# Side-chain edits at the interface of a nanobody and a *Dysgonomonas* pyrophosphokinase

The starting design is a 119-residue nanobody modelled against 2-amino-4-hydroxy-6-hydroxymethyldihydropteridine pyrophosphokinase from *Dysgonomonas*.

Target sequence: MNKILLSIGTNENREASLVLCHQLLNNLFEEIHYSETSITKPYGVKYHNDFLNQLAIAYTEQDKEDIHAALKELEKKMGRKASDKESGIVVIDIDIVIWNQEIIKATDIERTYIKDLLPTLDIQLLS

Starting design: QVQLQESGGGLVQAGGSLRLSCAASGITSSLFVMAWYRQTPGKQRERIAIIDSSGKTDYVDSVKGRFTISRDDAKNTMYLQMNSLIPEDTAVYYCNLYRAQNLLFSEFWGRGTQVTVSS

Structure prediction before any mutation:
Amino acid sequence: MNKILLSIGTNENREASLVLCHQLLNNLFEEIHYSETSITKPYGVKYHNDFLNQLAIAYTEQDKEDIHAALKELEKKMGRKASDKESGIVVIDIDIVIWNQEIIKATDIERTYIKDLLPTLDIQLLS
Amino acid sequence: QVQLQESGGGLVQAGGSLRLSCAASGITSSLFVMAWYRQTPGKQRERIAIIDSSGKTDYVDSVKGRFTISRDDAKNTMYLQMNSLIPEDTAVYYCNLYRAQNLLFSEFWGRGTQVTVSS
Repeated sequence: MNKILLSIGTNENREASLVLCHQLLNNLFEEIHYSETSITKPYGVKYHNDFLNQLAIAYTEQDKEDIHAALKELEKKMGRKASDKESGIVVIDIDIVIWNQEIIKATDIERTYIKDLLPTLDIQLLS
Repeated sequence: QVQLQESGGGLVQAGGSLRLSCAASGITSSLFVMAWYRQTPGKQRERIAIIDSSGKTDYVDSVKGRFTISRDDAKNTMYLQMNSLIPEDTAVYYCNLYRAQNLLFSEFWGRGTQVTVSS
């Protein structure tokens, strides 16, 4: 059983996108738990809208490569397009931050929203 | 507990090179991320290079192409090779280690080493 920390972000139809994302993630993982949300300003001038961010703890017996592929497919199902990058639109962005004890997104781990949201997860799930 | 010790700092002429080392003790696995930060007086501490447990690296633009971060997991030691140094590189350089255990994050800092680049 693998224990995963996920980071979820959206700057397009944020609340509706997050609701749909939860429905799809709940089908992908037998057990998943969500943090509170936070709003952050976009980095640089490329993005026009503030981001809605959330963390999740998920459990799976699948390997990292399979989950990565499933998350990319989920993003496509939600309408994420290659052209969105040029427009500054992020319908949904789901990253694996930690896989068991391995830090996958090392450059993102120090971001303020991760530090702010991590304590809002159930402490028993963190043990 | 985890302790970090930097070495290799000092005075160097512009255009010169230095190699910084950071030895970690109290470590039981290699599943940690290490980074180099630097700080000049009156400015915020800046992460300049990072290396994850798989050896993947990233750099800020101001050092890219001149600095190289590496790690030796057998010795639990991280290095920063600093080439083509310029006076703007003058700073205290800090070693940073970050790890996750049961999704709980722990961050550790070294005491820092001074690098001074004279013109």

Residues are numbered sequentially along each chain, without an antibody scheme. All structures and binding changes described here are computational predictions, not experimental observations.

The binder's CDR3 lies across a largely hydrophobic surface: L103 rests on target strand residues K3, I4, L5, I57 and I98, while Y98 and F105 reach the helical target residue I109. Nearby, binder V33 and I50 meet target A106, and framework residues Y37 and R47 engage target E110 through a hydrogen bond and a salt bridge, respectively. Each trial edits the best design so far, called the baseline.

## Trial 1: Y98V+L103D+F105V

These edits replace binder Y98, which touches target I109; L103, which covers the strands; and F105, which contacts target I98, I109, I114 and L118. Together they make predicted binding much weaker. The variant cannot be placed reliably. Shrinking two aromatic residues while putting a charge on a hydrophobic surface probably undermines packing, although the effects cannot be separated. The edits are discarded.

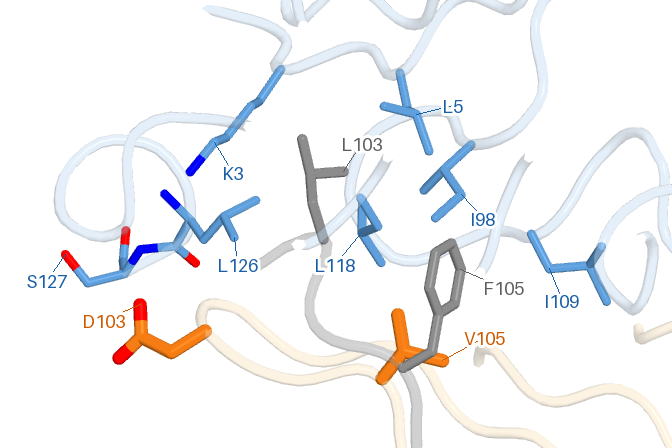
L103D and F105V, laid onto the earlier design's pose near target L5, I98 and I109, with old side chains gray, new ones orange and target residues blue. Each close-up shows one of several predicted models, with close polar atoms joined by dashes; the discussion ignores those that don't recur across predictions.

## Trial 2: L31I+Y98F+L103Y

Binder L31 grazes target Q101 and E102, Y98 meets target I109, and L103 lies on the strands. Compared with the baseline, the binder carrying L31I+Y98F+L103Y shows a large loss of predicted affinity and is set aside. No dependable pose emerges. Tyrosine may be too bulky for the strand site, but the other edits could also contribute.

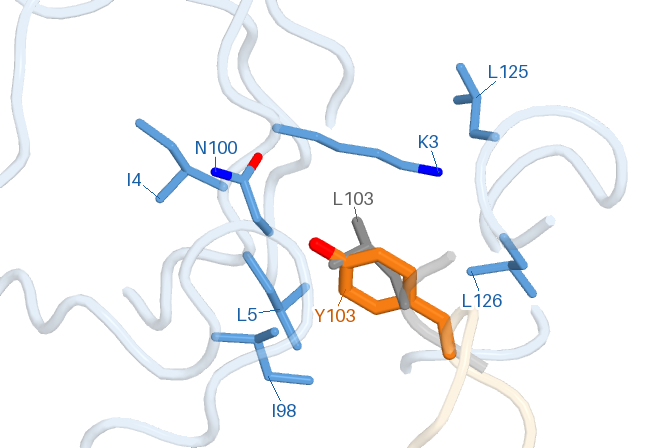
L103Y beside target K3, I4, L5 and I98.

## Trial 3: V33Y

In CDR1, V33 sits against target I103 and A106. Following V33Y, modelled binding is greatly reduced. The binding geometry is uncertain, but this single edit suggests that a space suited to valine cannot accommodate a phenol ring. Valine stays.

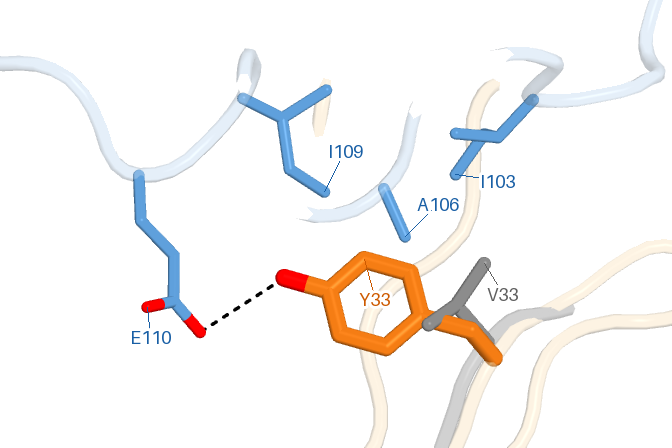
V33Y with target I103, A106, I109 and E110.

## Trial 4: L31G+N102D+L104A

Binder L31 lightly touches target Q101 and E102, while binder N102 and L104 contact the target's terminal S127 and L126, respectively. On this prediction, L31G+N102D+L104A would make binding far weaker, so the baseline stands. There is no trustworthy pose to explain this; lost leucine surface, added loop flexibility and the new charge are all possible causes.

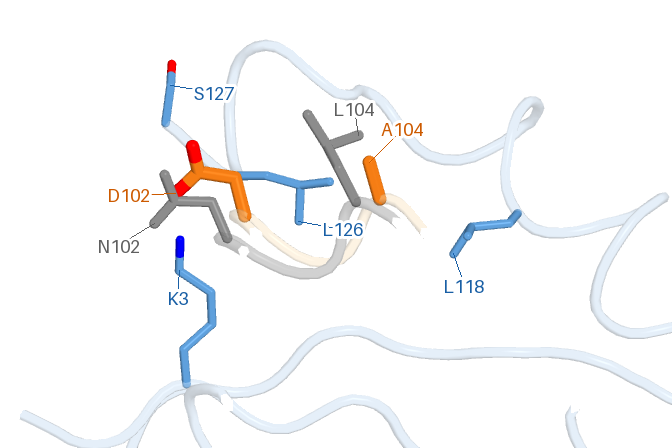
N102D and L104A near target K3, L126 and S127.

## Trial 5: Y98F+R99H+F105Y

Within CDR3, Y98 contacts target I109, R99 brushes target I103, and F105 lies among target I98, I109, I114 and L118. With Y98F+R99H+F105Y, computed affinity is diminished versus the baseline, and the edits are dropped. The variant's placement is unresolved. One possibility is that the hydroxyl added at position 105 is poorly tolerated among aliphatic side chains.

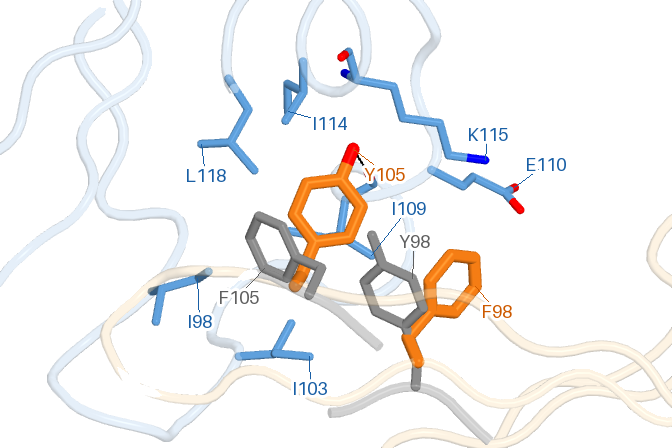
F105Y and Y98F among target I98, I109, I114 and L118.

## Trial 6: S54R+L103I+F105L

Binder S54, in CDR2, has no persistent partner, whereas L103 and F105 cover the strands and the adjoining helical surface. S54R+L103I+F105L makes predicted binding stronger and becomes the baseline.

R54 forms a salt bridge with target E102, though it also approaches the like-charged target K64. Binder I103 keeps most of the strand contacts, and L105 lies against target I98, I103 and I109, giving up I114 and L118. Binder N102 also gains a hydrogen bond to target K3. The gain plausibly comes from adding polar interactions while preserving hydrophobic cover, but no single edit can be credited.

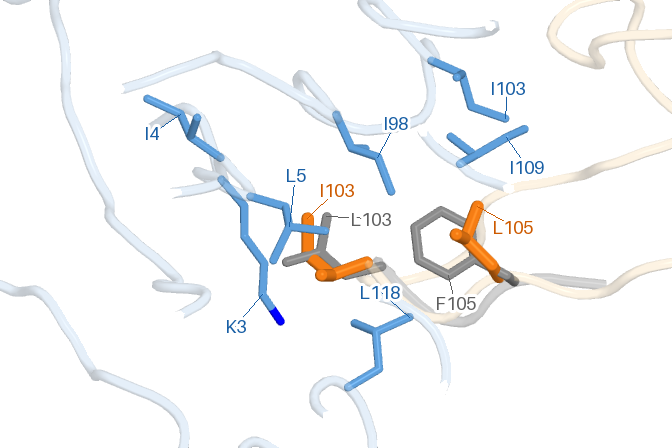
L103I and F105L against target K3, L5, I98, I103 and I109.

## Trial 7: L104Q

In this baseline, binder L104 no longer makes a consistent target contact. The binder carrying L104Q shows a gain in predicted affinity, and the edit is carried forward. Q104 rests on target L126 and hydrogen-bonds to its backbone, and binder I103 now reaches L126 too. The amide offers a polar interaction that leucine cannot make, which may account for the gain.

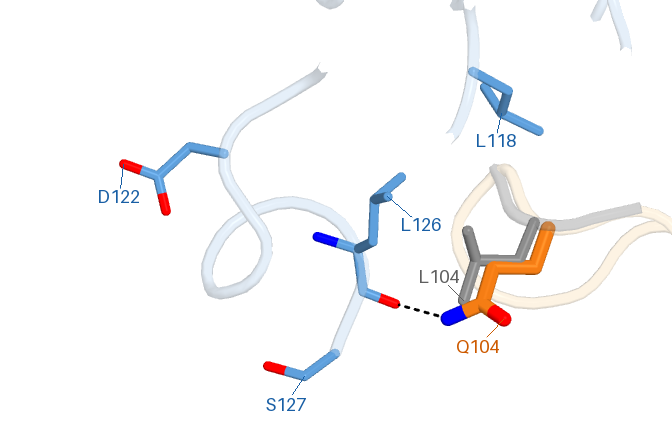
L104Q near target L118, D122, L126 and S127.

## Trial 8: S30N+Y98W+E107Q

Binder S30 has no stable contact, Y98 now touches target I109 and hydrogen-bonds to target K115, and E107 grazes that same lysine. Following S30N+Y98W+E107Q, modelled binding is enhanced, and all three edits join the baseline.

W98 spans target I109 and E110 without the K115 bond, Q107 skims target E110, and N30 remains unengaged. Binder Y37 gains packing against target E110, while binder I50 loses its contact with target T107. The broader indole surface is a plausible contributor, though it is not tested alone.

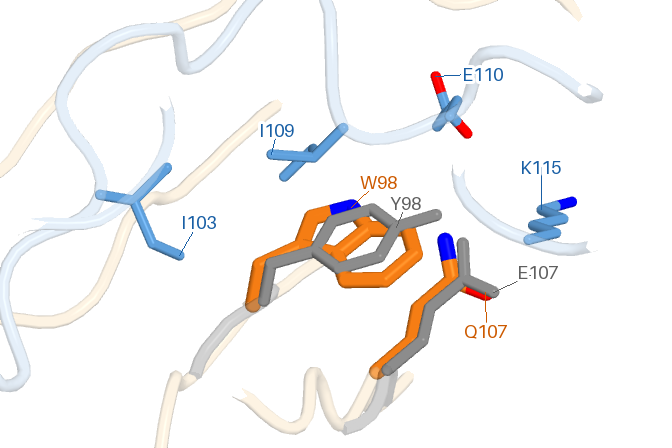
Y98W and E107Q with target I109, E110 and K115.

## Trial 9: L31N+W98N+Q107A

Binder L31 now lies against target Q101, W98 covers target I109 and E110, and Q107 only just reaches E110. On this prediction, L31N+W98N+Q107A would make binding weaker, so it is not kept. N31 barely meets target Q101, N98 retains only target I109, and A107 has no steady partner. Reduced nonpolar contact probably outweighs the new packing of binder R47 against target E110.

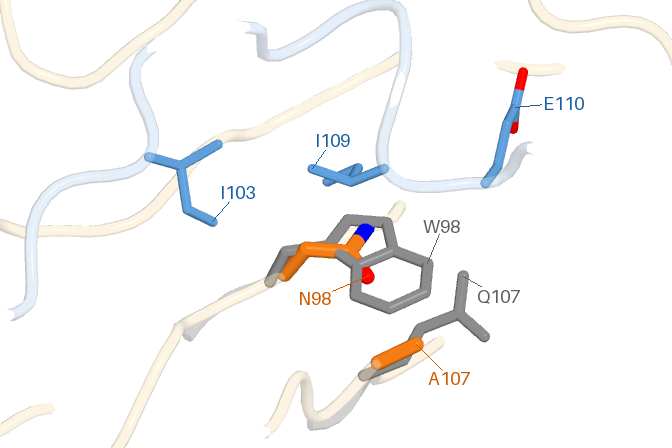
W98N and Q107A with target I103, I109 and E110.

## Trial 10: D58S

In CDR2, D58 leans on target T107. With D58S, predicted affinity is roughly retained, and the baseline is unchanged. Serine makes only glancing contact with T107, suggesting that neither this packing nor the negative charge matters much.

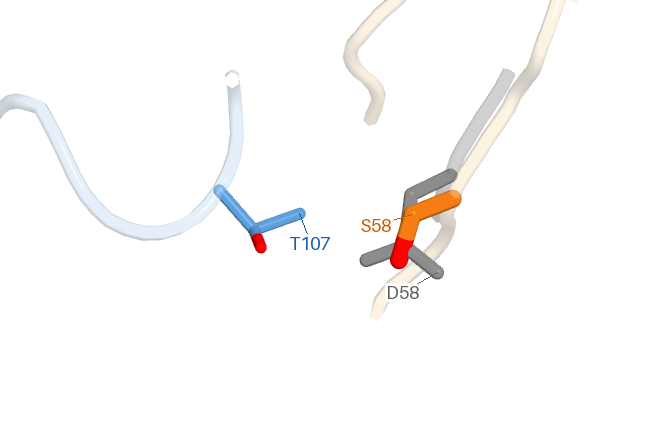
D58S beside target T107.

## Trial 11: D52S+Q104L+Q107E

All three binder residues make only marginal contacts in this baseline: D52 with target I103 and A106, Q104 with target L118, and Q107 with target E110. D52S+Q104L+Q107E makes computed binding much weaker and is rejected.

S52 grazes target A106, L104 settles on target L126, and E107 has no lasting contact. Binder Y37 loses its packing on target E110, while binder I50 regains target T107. Reversing two earlier edits may matter, but these modest contact changes do not explain so large a loss.

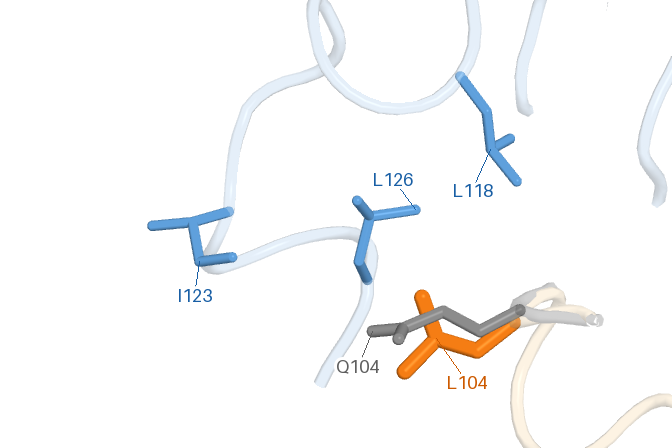
Q104L near target L118, I123 and L126.

## Trial 12: N102L

Binder N102 hydrogen-bonds to target K3. Compared with the baseline, the binder carrying N102L shows a loss of predicted affinity, so asparagine stays. Leucine only brushes target I98, N100 and Q101. Binder I103 loses target I4 and Y37 loses its packing on target E110, although L31 gains target E102. The hydrogen bond may therefore help hold CDR3 in place over the strands.

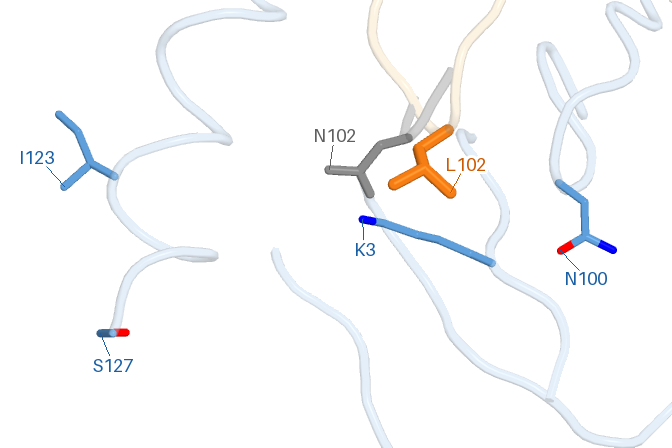
N102L with target K3, N100 and S127.

## Trial 13: R99Q+A100G+I103V

Binder R99 skims target I103, A100 nestles against target I98, Q101 and I103, and the binder's own I103 covers the strands. Following R99Q+A100G+I103V, modelled binding is sharply reduced, and the baseline stands. Q99 remains peripheral, G100 barely reaches target Q101 and I103, and neither G100 nor V103 packs against target I98. Removing a carbon from each of these two residues probably leaves I98 poorly covered, and glycine may also loosen the loop.

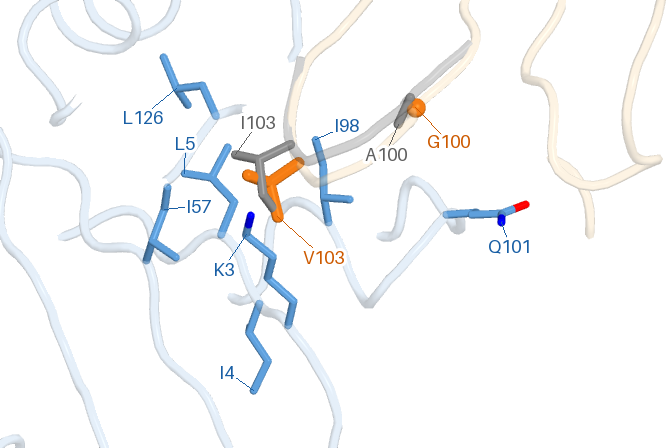
I103V and A100G against target L5, I57, I98 and Q101.

## Trial 14: K56R

Binder K56, in CDR2, has no regular target contact. On this prediction, K56R would leave binding about the same, and it is not adopted. Arginine just reaches target I104, consistent with a charge-preserving exchange at the rim of the interface.

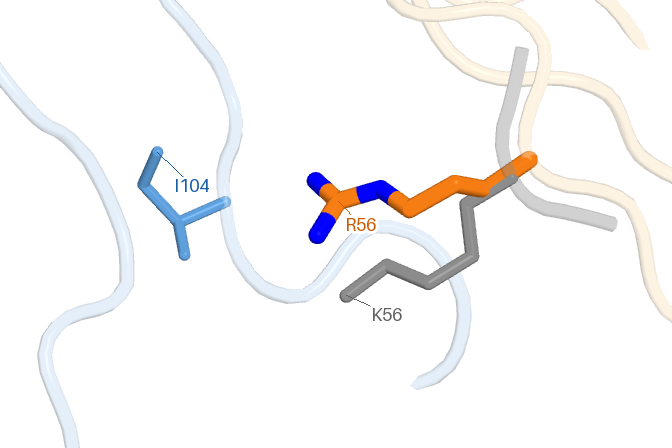
K56R beside target I104.

## Trial 15: V33L+W98Y+Q104W

Binder V33 contacts target I103 and A106, W98 covers target I109 and E110, and Q104 grazes target L118. With V33L+W98Y+Q104W, predicted affinity is greatly diminished versus the baseline, and the edits are discarded. No reliable pose is available. Crowding at position 33 would agree with V33Y, but the smaller ring at 98 or the bulk at 104 could also be responsible.

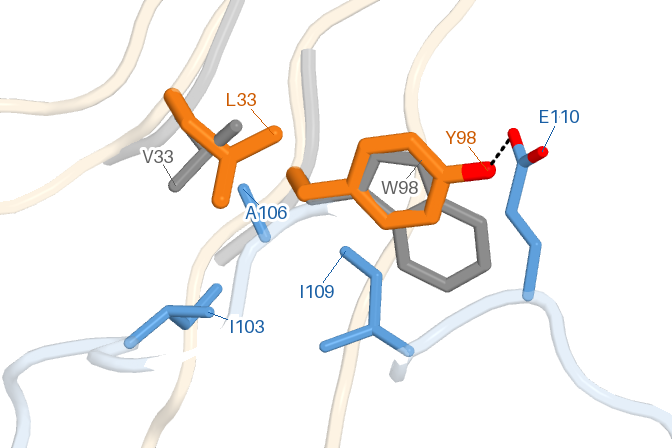
W98Y and V33L with target I103, A106, I109 and E110.

## The final design: S30N+S54R+Y98W+L103I+L104Q+F105L+E107Q

The best design is the one reached in trial 8, which includes the edits of trials 6 and 7. Its predicted binding is far better than that of the starting design, although the modelled interface is only moderately certain.

Final design: QVQLQESGGGLVQAGGSLRLSCAASGITSNLFVMAWYRQTPGKQRERIAIIDSRGKTDYVDSVKGRFTISRDDAKNTMYLQMNSLIPEDTAVYYCNLWRAQNIQLSQFWGRGTQVTVSS

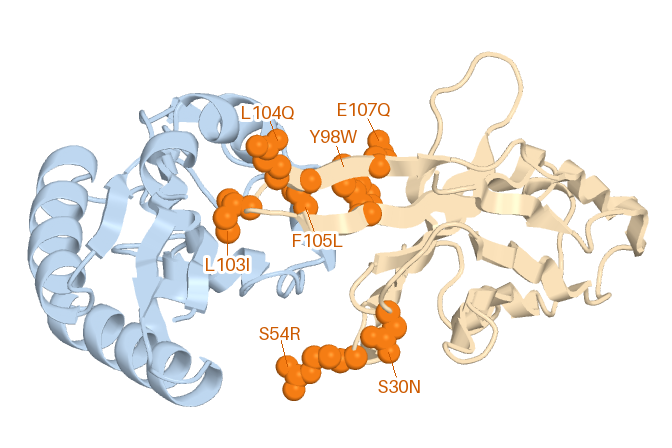
The whole final complex, with the target pale blue, the binder pale orange and side chains that differ from the start as orange spheres.

## What this target wants from a binder

The predictions favor close hydrophobic cover of the target's strands and of its I103, A106 and I109. On the binder, this means a compact valine at 33, alanine at 100, isoleucine at 103, leucine at 105 and a broad aromatic residue at 98. Around this core they favor polar partners: binder N102 for target K3, R54 for target E102, and the unedited Y37 and R47 for target E110. Glutamine is preferred to leucine at binder position 104, although its hydrogen bond does not persist in the final model. Binder positions 56 and 58 tolerate the exchanges tried.

The predictions disfavor a bulky ring at binder position 33 and leucine in place of the amide at 102. Less certainly, because the evidence comes from combined edits, they argue against small residues at 98, glycine at 100, a charged, aromatic or shortened side chain at 103, and valine or tyrosine at 105.